# Designing a minibinder against 2-oxo-4-hydroxy-4-carboxy-5-ureidoimidazoline decarboxylase

The target, a Hyphomicrobiales 2-oxo-4-hydroxy-4-carboxy-5-ureidoimidazoline decarboxylase: MTPRLITEFNALPGGDFAAALAPVWENAGWVAEEVSMGRPFASAAELHEAMLALVKALPEEELLAFLNRHPDLGGADVRAGRVTVESDAEQSSIRLNALTPEQIAEWDGLNASYKARFGFPFILCVRRHHQASALAAIRARLNGTPEGELEAALQEIAWITRYRLADRIADHGIAGL

The starting minibinder: MSEKRKKDFIKLLFKMFKNGAKSKNPKEVLEILKRFFRHYTYPGKKPLGFKLFEKDGKLYLIIELEGEKYVEEV

In silico complex, binder last:
Amino acid sequence: MTPRLITEFNALPGGDFAAALAPVWENAGWVAEEVSMGRPFASAAELHEAMLALVKALPEEELLAFLNRHPDLGGADVRAGRVTVESDAEQSSIRLNALTPEQIAEWDGLNASYKARFGFPFILCVRRHHQASALAAIRARLNGTPEGELEAALQEIAWITRYRLADRIADHGIAGL
Amino acid sequence: MSEKRKKDFIKLLFKMFKNGAKSKNPKEVLEILKRFFRHYTYPGKKPLGFKLFEKDGKLYLIIELEGEKYVEEV
């Protein structure tokens, strides 16, 4: 896809703005719709910070529901292609859509353990990882606290959405979270 | 929610109001914000609230978030 300037996004009709940026957020197009009211944005980084502000302010029940709309890493939905184009591209980049039977069993067990302990799926920005480091990450984070894992999940979502936003906006000065 | 999350959200809400009020009646903008954010309810705490207040010819927006009030001239 060809990224556009932040000034071009600022000039779009509200519906076009929301549609163009809805894919940044996993099954949460409302983020782009609501943040549109805060235009104009001076940079991709300011836009990203505003989107994060909306999500992080969700009441806890809605925040957990939002997290639970993310697919399991290397899970059945990924293997069957029942995920967004963005999630499919990201997870296939480190071959999480093509695991061996032994790897499937390991990932399914780790994902089930993580969800049982924390109440939401294990979330990881796979663009920052390889298979081995992704596996190490879920093993390490299974030892986390409930509050710490909620913050970790949100930080990973910040990285995921930063990359997805950078794919669409030519301004690459997005500050990290 | 944390103080950083509150600060970031409140900053955005004031920006949205001020931008909306450039082209719409402030009372209309207030109702739009109330409608968009009506689901921001926090168990055991007051829900997200918006009020307009005029004093000495100036207009102020009051945002209440988790029982704290934030006020800016708009």

None of these binders has been made or tested, so all structures and outcomes are predictions.

## The strand and the first helix

The first mutant changes G to S at position 49, a binder strand site with no lasting target contact. With serine installed, predicted binding is about the same. Serine also stays clear of the target, and the starting design remains the running best.

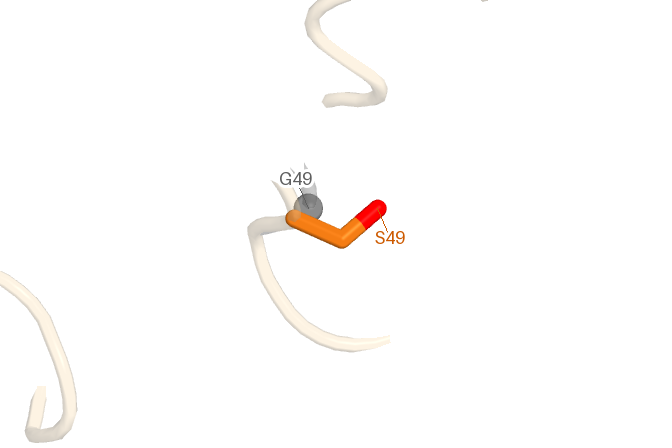
G to S at position 49, with no target residue near enough to draw; close-ups show old side chains in gray, new ones in orange and target residues in blue. In every panel, a dashed line is a polar contact in that particular model; the text follows the consensus of the predictions, so the two can differ.

Next come M to F at position 1, K to A at 15 and M to F at 16. M1, in a loop, touches target A57. On the first helix, K15 hydrogen-bonds to the backbone of target G38 and P40, and M16 rests on target V35 and M37. Against the running best, the predicted outcome is a large loss. Both phenylalanines keep the old partners, but alanine cannot make lysine's hydrogen bonds, which may be the cost.

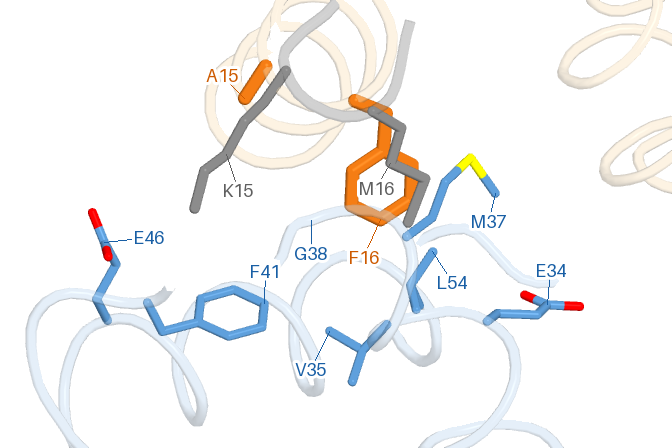
M to F at 16 and K to A at 15, near target V35, M37 and G38.

Another mutant combines K to F at position 15, Y to W at 40 and T to M at 41. Loop residue Y40 hydrogen-bonds to the target's L54 backbone and lies against its A57, L58 and P59, while T41 only grazes P59. The set is predicted to impair binding severely. F15 meets target G38, F41 and E46, W40 keeps L58 and P59, and M41 makes no lasting contact. Both 15 and 40 lose their backbone hydrogen bonds, which new packing may not repay.

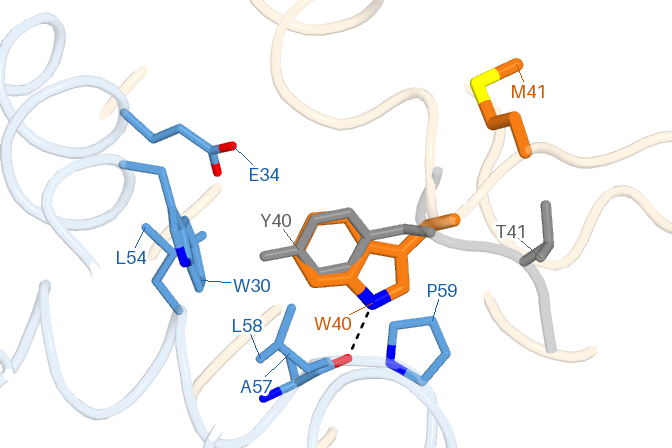
Y to W at 40 and T to M at 41, near target L54, A57, L58 and P59.

R to K at position 5 replaces a first-helix residue that leans on target K56 and forms a salt bridge with target E151. With lysine in place, the binder is predicted to be far inferior. Both interactions survive, so the contacts do not explain the drop.

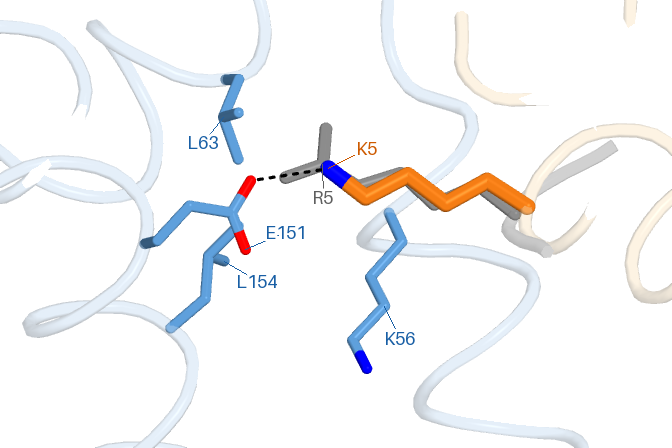
R to K at 5, near target K56 and E151.

## The two helices and the loop

The next mutations are M to N at position 1, M to R at 16 and F to T at 36. M1 touches target A57, while M16 and second-helix F36 share target M37. The computed outcome is a heavy loss. The mutant has no reliable placement on the target, perhaps because three greasy side chains turn polar at once.

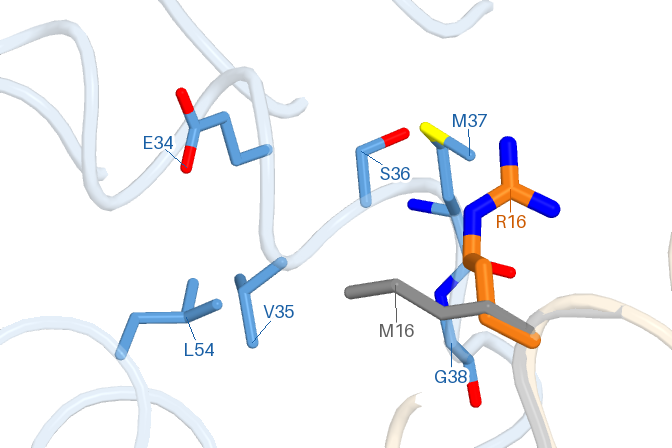
M to R at 16, overlaid on the earlier design's pose, near target V35 and M37.

H to L at position 39 alters a second-helix residue that sits against target E62. It leaves predicted binding essentially unmoved. Leucine merely brushes target P59, suggesting that histidine's contact contributes little. H39 stays.

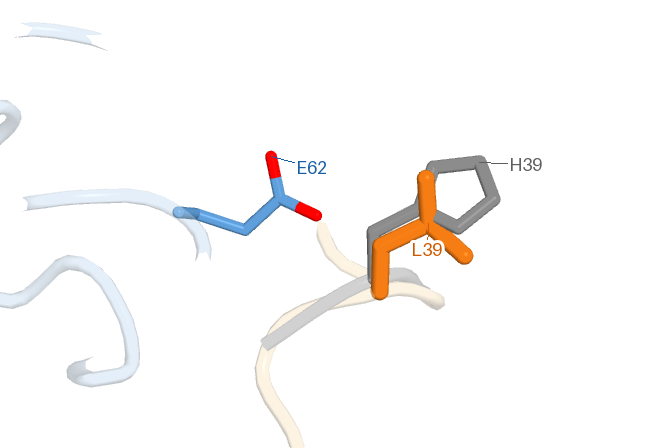
H to L at 39, beside target E62.

M to I at position 1, K to W at 15 and M to I at 16 revisit the binder's contacts with target A57, the G38 and P40 backbone, and V35 and M37, respectively. So altered, the binder is expected to be much weaker. Its pose shifts, and although I1 keeps A57, I16 holds only M37. W15 covers target G38, F41 and E46 without lysine's hydrogen bonds, one possible cause among several.

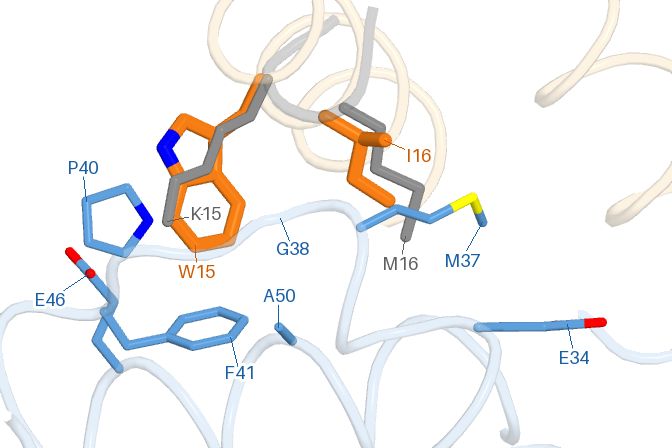
K to W at 15 and M to I at 16, near target M37, G38, F41 and E46.

Then come L to E at position 12, K to Q at 15 and Y to N at 42. L12 nestles against target A50 and L54, K15 makes its backbone bonds, and loop residue Y42 hydrogen-bonds to the target's A57 backbone and touches its P59. The modelled result is a steep loss. Q15 disengages and N42 keeps only P59. E12 puts a charge against target A50 and A53, probably a poor match for their methyl groups.

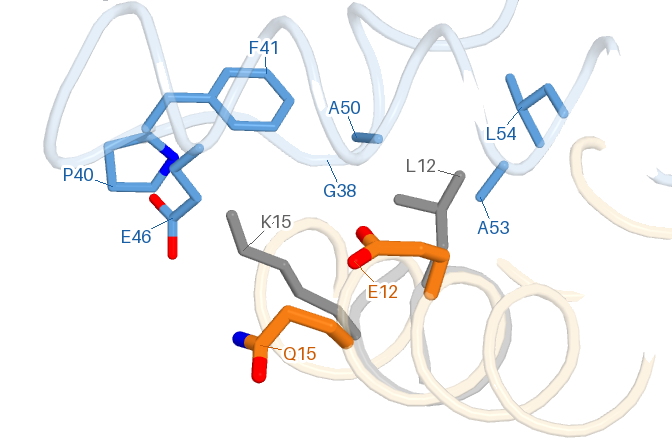
L to E at 12 and K to Q at 15, near target G38, P40, A50 and A53.

The following mutant carries R to N at position 5, I to V at 32 and H to R at 39. R5 engages target K56 and E151, second-helix I32 skims target M37, and H39 meets target E62. Together they improve predicted binding, giving a new running best. N5 keeps K56 but loses the salt bridge, and V32 still skims M37. R39 lies along target W30 and L58 and forms salt bridges with target E34 and E62. A long, positive side chain plausibly suits this greasy patch with acidic edges, though this mutant cannot apportion credit.

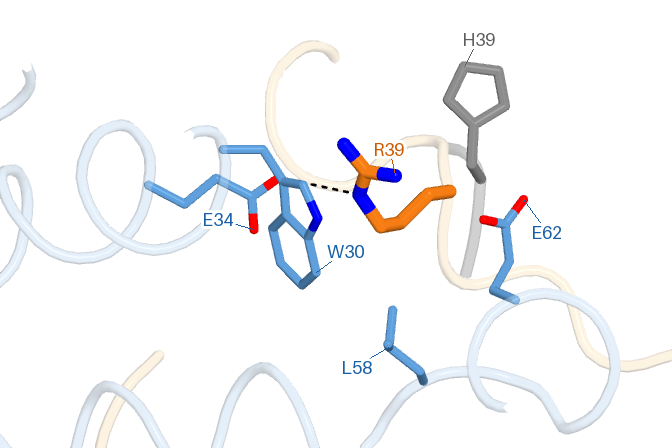
H to R at 39, among target W30, E34, L58 and E62.

F to I at position 37 swaps a second-helix ring that presses on target E34 and L54. With isoleucine there, the binder is predicted to be superior, and it becomes the running best. I37 itself makes no lasting target contact. However, binder R35 gains a salt bridge to target E34, K15 reaches target F41 and F17 reaches target M37. Removing the ring may let its neighbors settle differently.

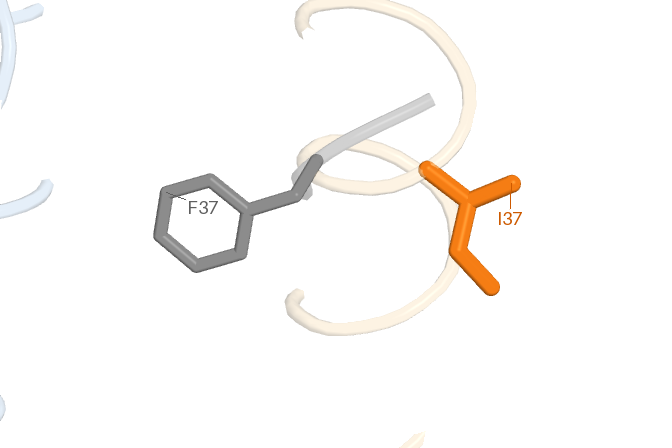
F to I at 37, with the old binder overlaid on the new pose and no target residue near enough to draw.

Y to H at position 40 replaces the ring that bonds to the target's L54 backbone and now touches its A57 and L58. Relative to the running best, the prediction is a large loss. H40 reaches only target P59, and binder Y42 loses its own backbone bond. Tyrosine's length and hydroxyl probably help anchor the loop.

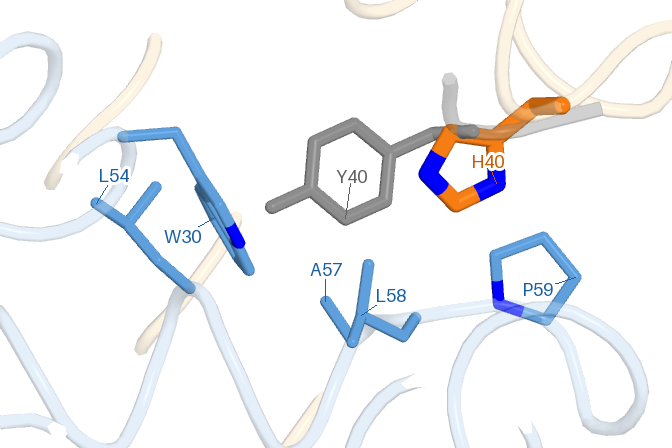
Y to H at 40, near target L54, A57, L58 and P59.

Back on the first helix, a mutant changes N to A at position 5, L to F at 12 and K to L at 15. N5 touches target K56, L12 covers target A50, A53 and L54, and K15 engages target G38, P40 and F41. The trio sharply impairs predicted binding. F12 spreads onto target V35, G38 and F41, but A5 hardly reaches K56 and L15 keeps only F41. Again, added packing may not make up for lost hydrogen bonds.

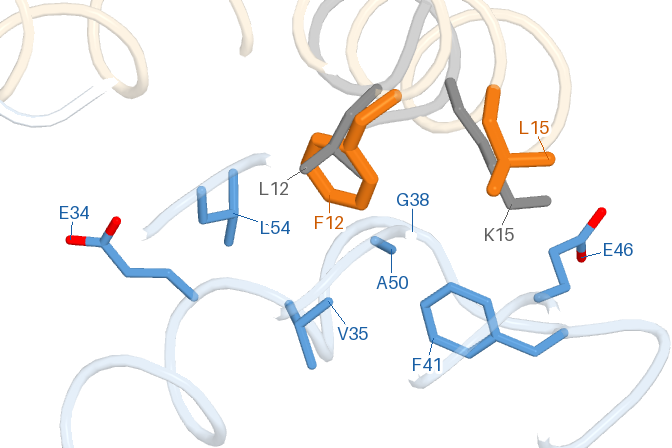
L to F at 12 and K to L at 15, near target V35, G38, F41, A50 and L54.

## Around target E34 and L54

F to M at position 9, R to K at 35 and R to L at 39 come together. First-helix F9 touches target A57, both arginines pair with target E34, and R39 also lies on target W30 and L58. With these installed, the binder is expected to be far poorer. M9 adds target A53 and L54, but K35 and L39 make only glancing contact. Losing the E34 salt bridges is a likely cause.

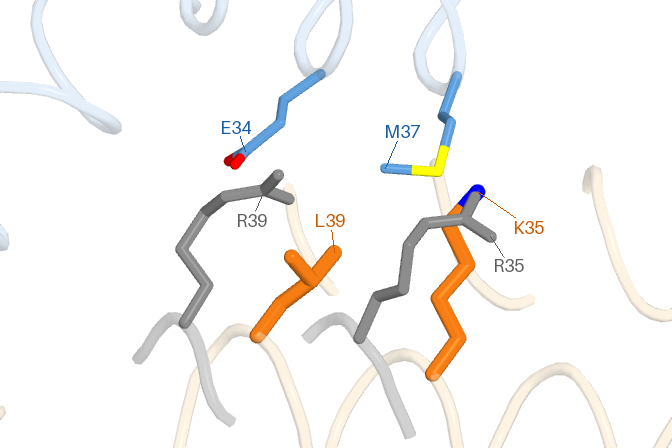
R to L at 39 and R to K at 35, near target E34 and M37, with the old binder overlaid on the new pose.

Another set is F to V at position 36, Y to D at 40 and Y to F at 42. F36 now rests on target E34 and L54, and the tyrosines bond to the target backbone at L54 and A57. The predicted outcome is a loss. The pose shifts, V36 trades L54 for target M37, and D40 and F42 scarcely reach the target. The loop's missing hydrogen bonds may be responsible.

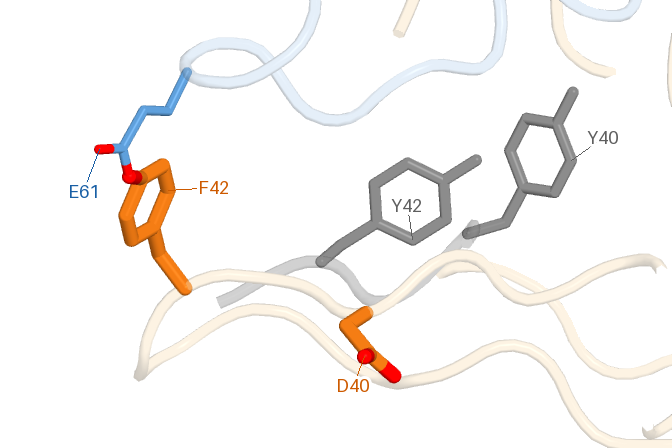
Y to D at 40 and Y to F at 42, near target E61, with the old binder overlaid on the new pose.

L to I at position 12 reshapes the side chain over target A50, A53 and L54. It makes little difference to predicted binding. I12 keeps A50 and L54 and exchanges A53 for target F41, so this nonpolar patch seems to accept either isomer. L12 stays.

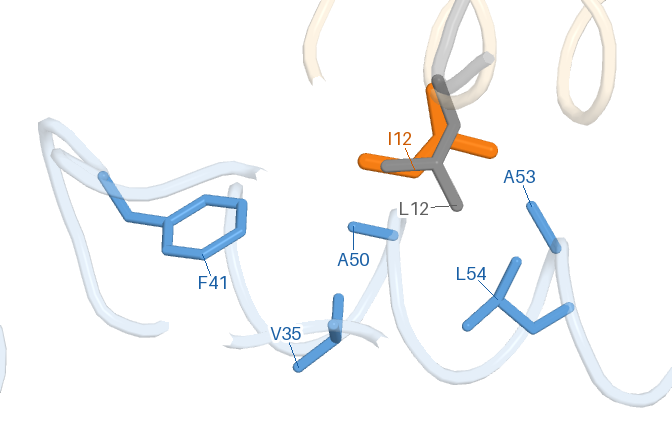
L to I at 12, near target F41, A50, A53 and L54.

R to Y at position 39 replaces the arginine spanning target W30, L58 and E34. With tyrosine installed, the binder is predicted to be much inferior. The pose shifts, and Y39 touches only target P59. As the sole mutation, it supports the idea that arginine's charge and reach matter here.

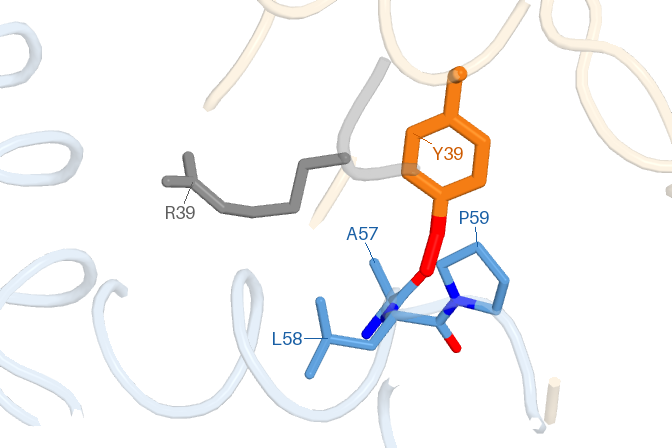
R to Y at 39, near target A57, L58 and P59, with the old binder overlaid on the new pose.

## The whole interface

The overall best carries R to N at position 5, I to V at 32, F to I at 37 and H to R at 39. It is predicted to bind far better than the starting design, with a confidently modelled interface.

Its sequence: MSEKNKKDFIKLLFKMFKNGAKSKNPKEVLEVLKRFIRRYTYPGKKPLGFKLFEKDGKLYLIIELEGEKYVEEV

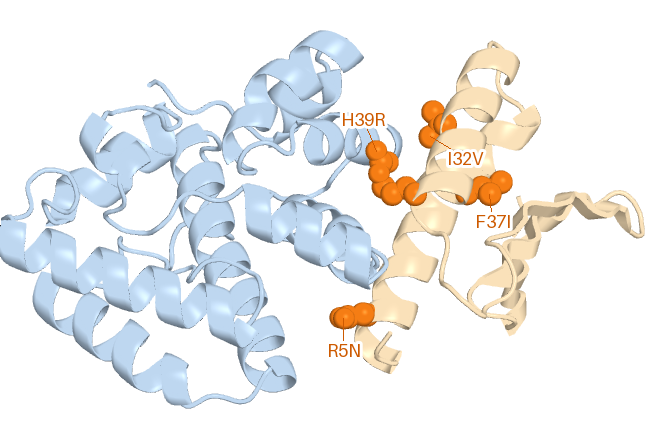
The final complex, with the target in pale blue, the binder in pale orange and the mutated side chains as orange spheres.

The predictions favor a nonpolar center, with binder M16, F17 and V32 on target M37, F9 on A57, F36 on L54, and leucine or isoleucine at position 12 over A50 and L54. At position 37, they prefer isoleucine to phenylalanine.

Around that center, they most clearly favor arginine at 39, paired with target E34, and tyrosine at 40, bonded to the target backbone. Binder K15, R35 and Y42 also look worth keeping for their polar contacts, though each was only replaced alongside other mutations.

The predictions discourage trading these polar anchors for bulk or putting charges into the greasy center. Even a conservative swap that preserves its contacts, such as R to K at position 5, can cost predicted binding.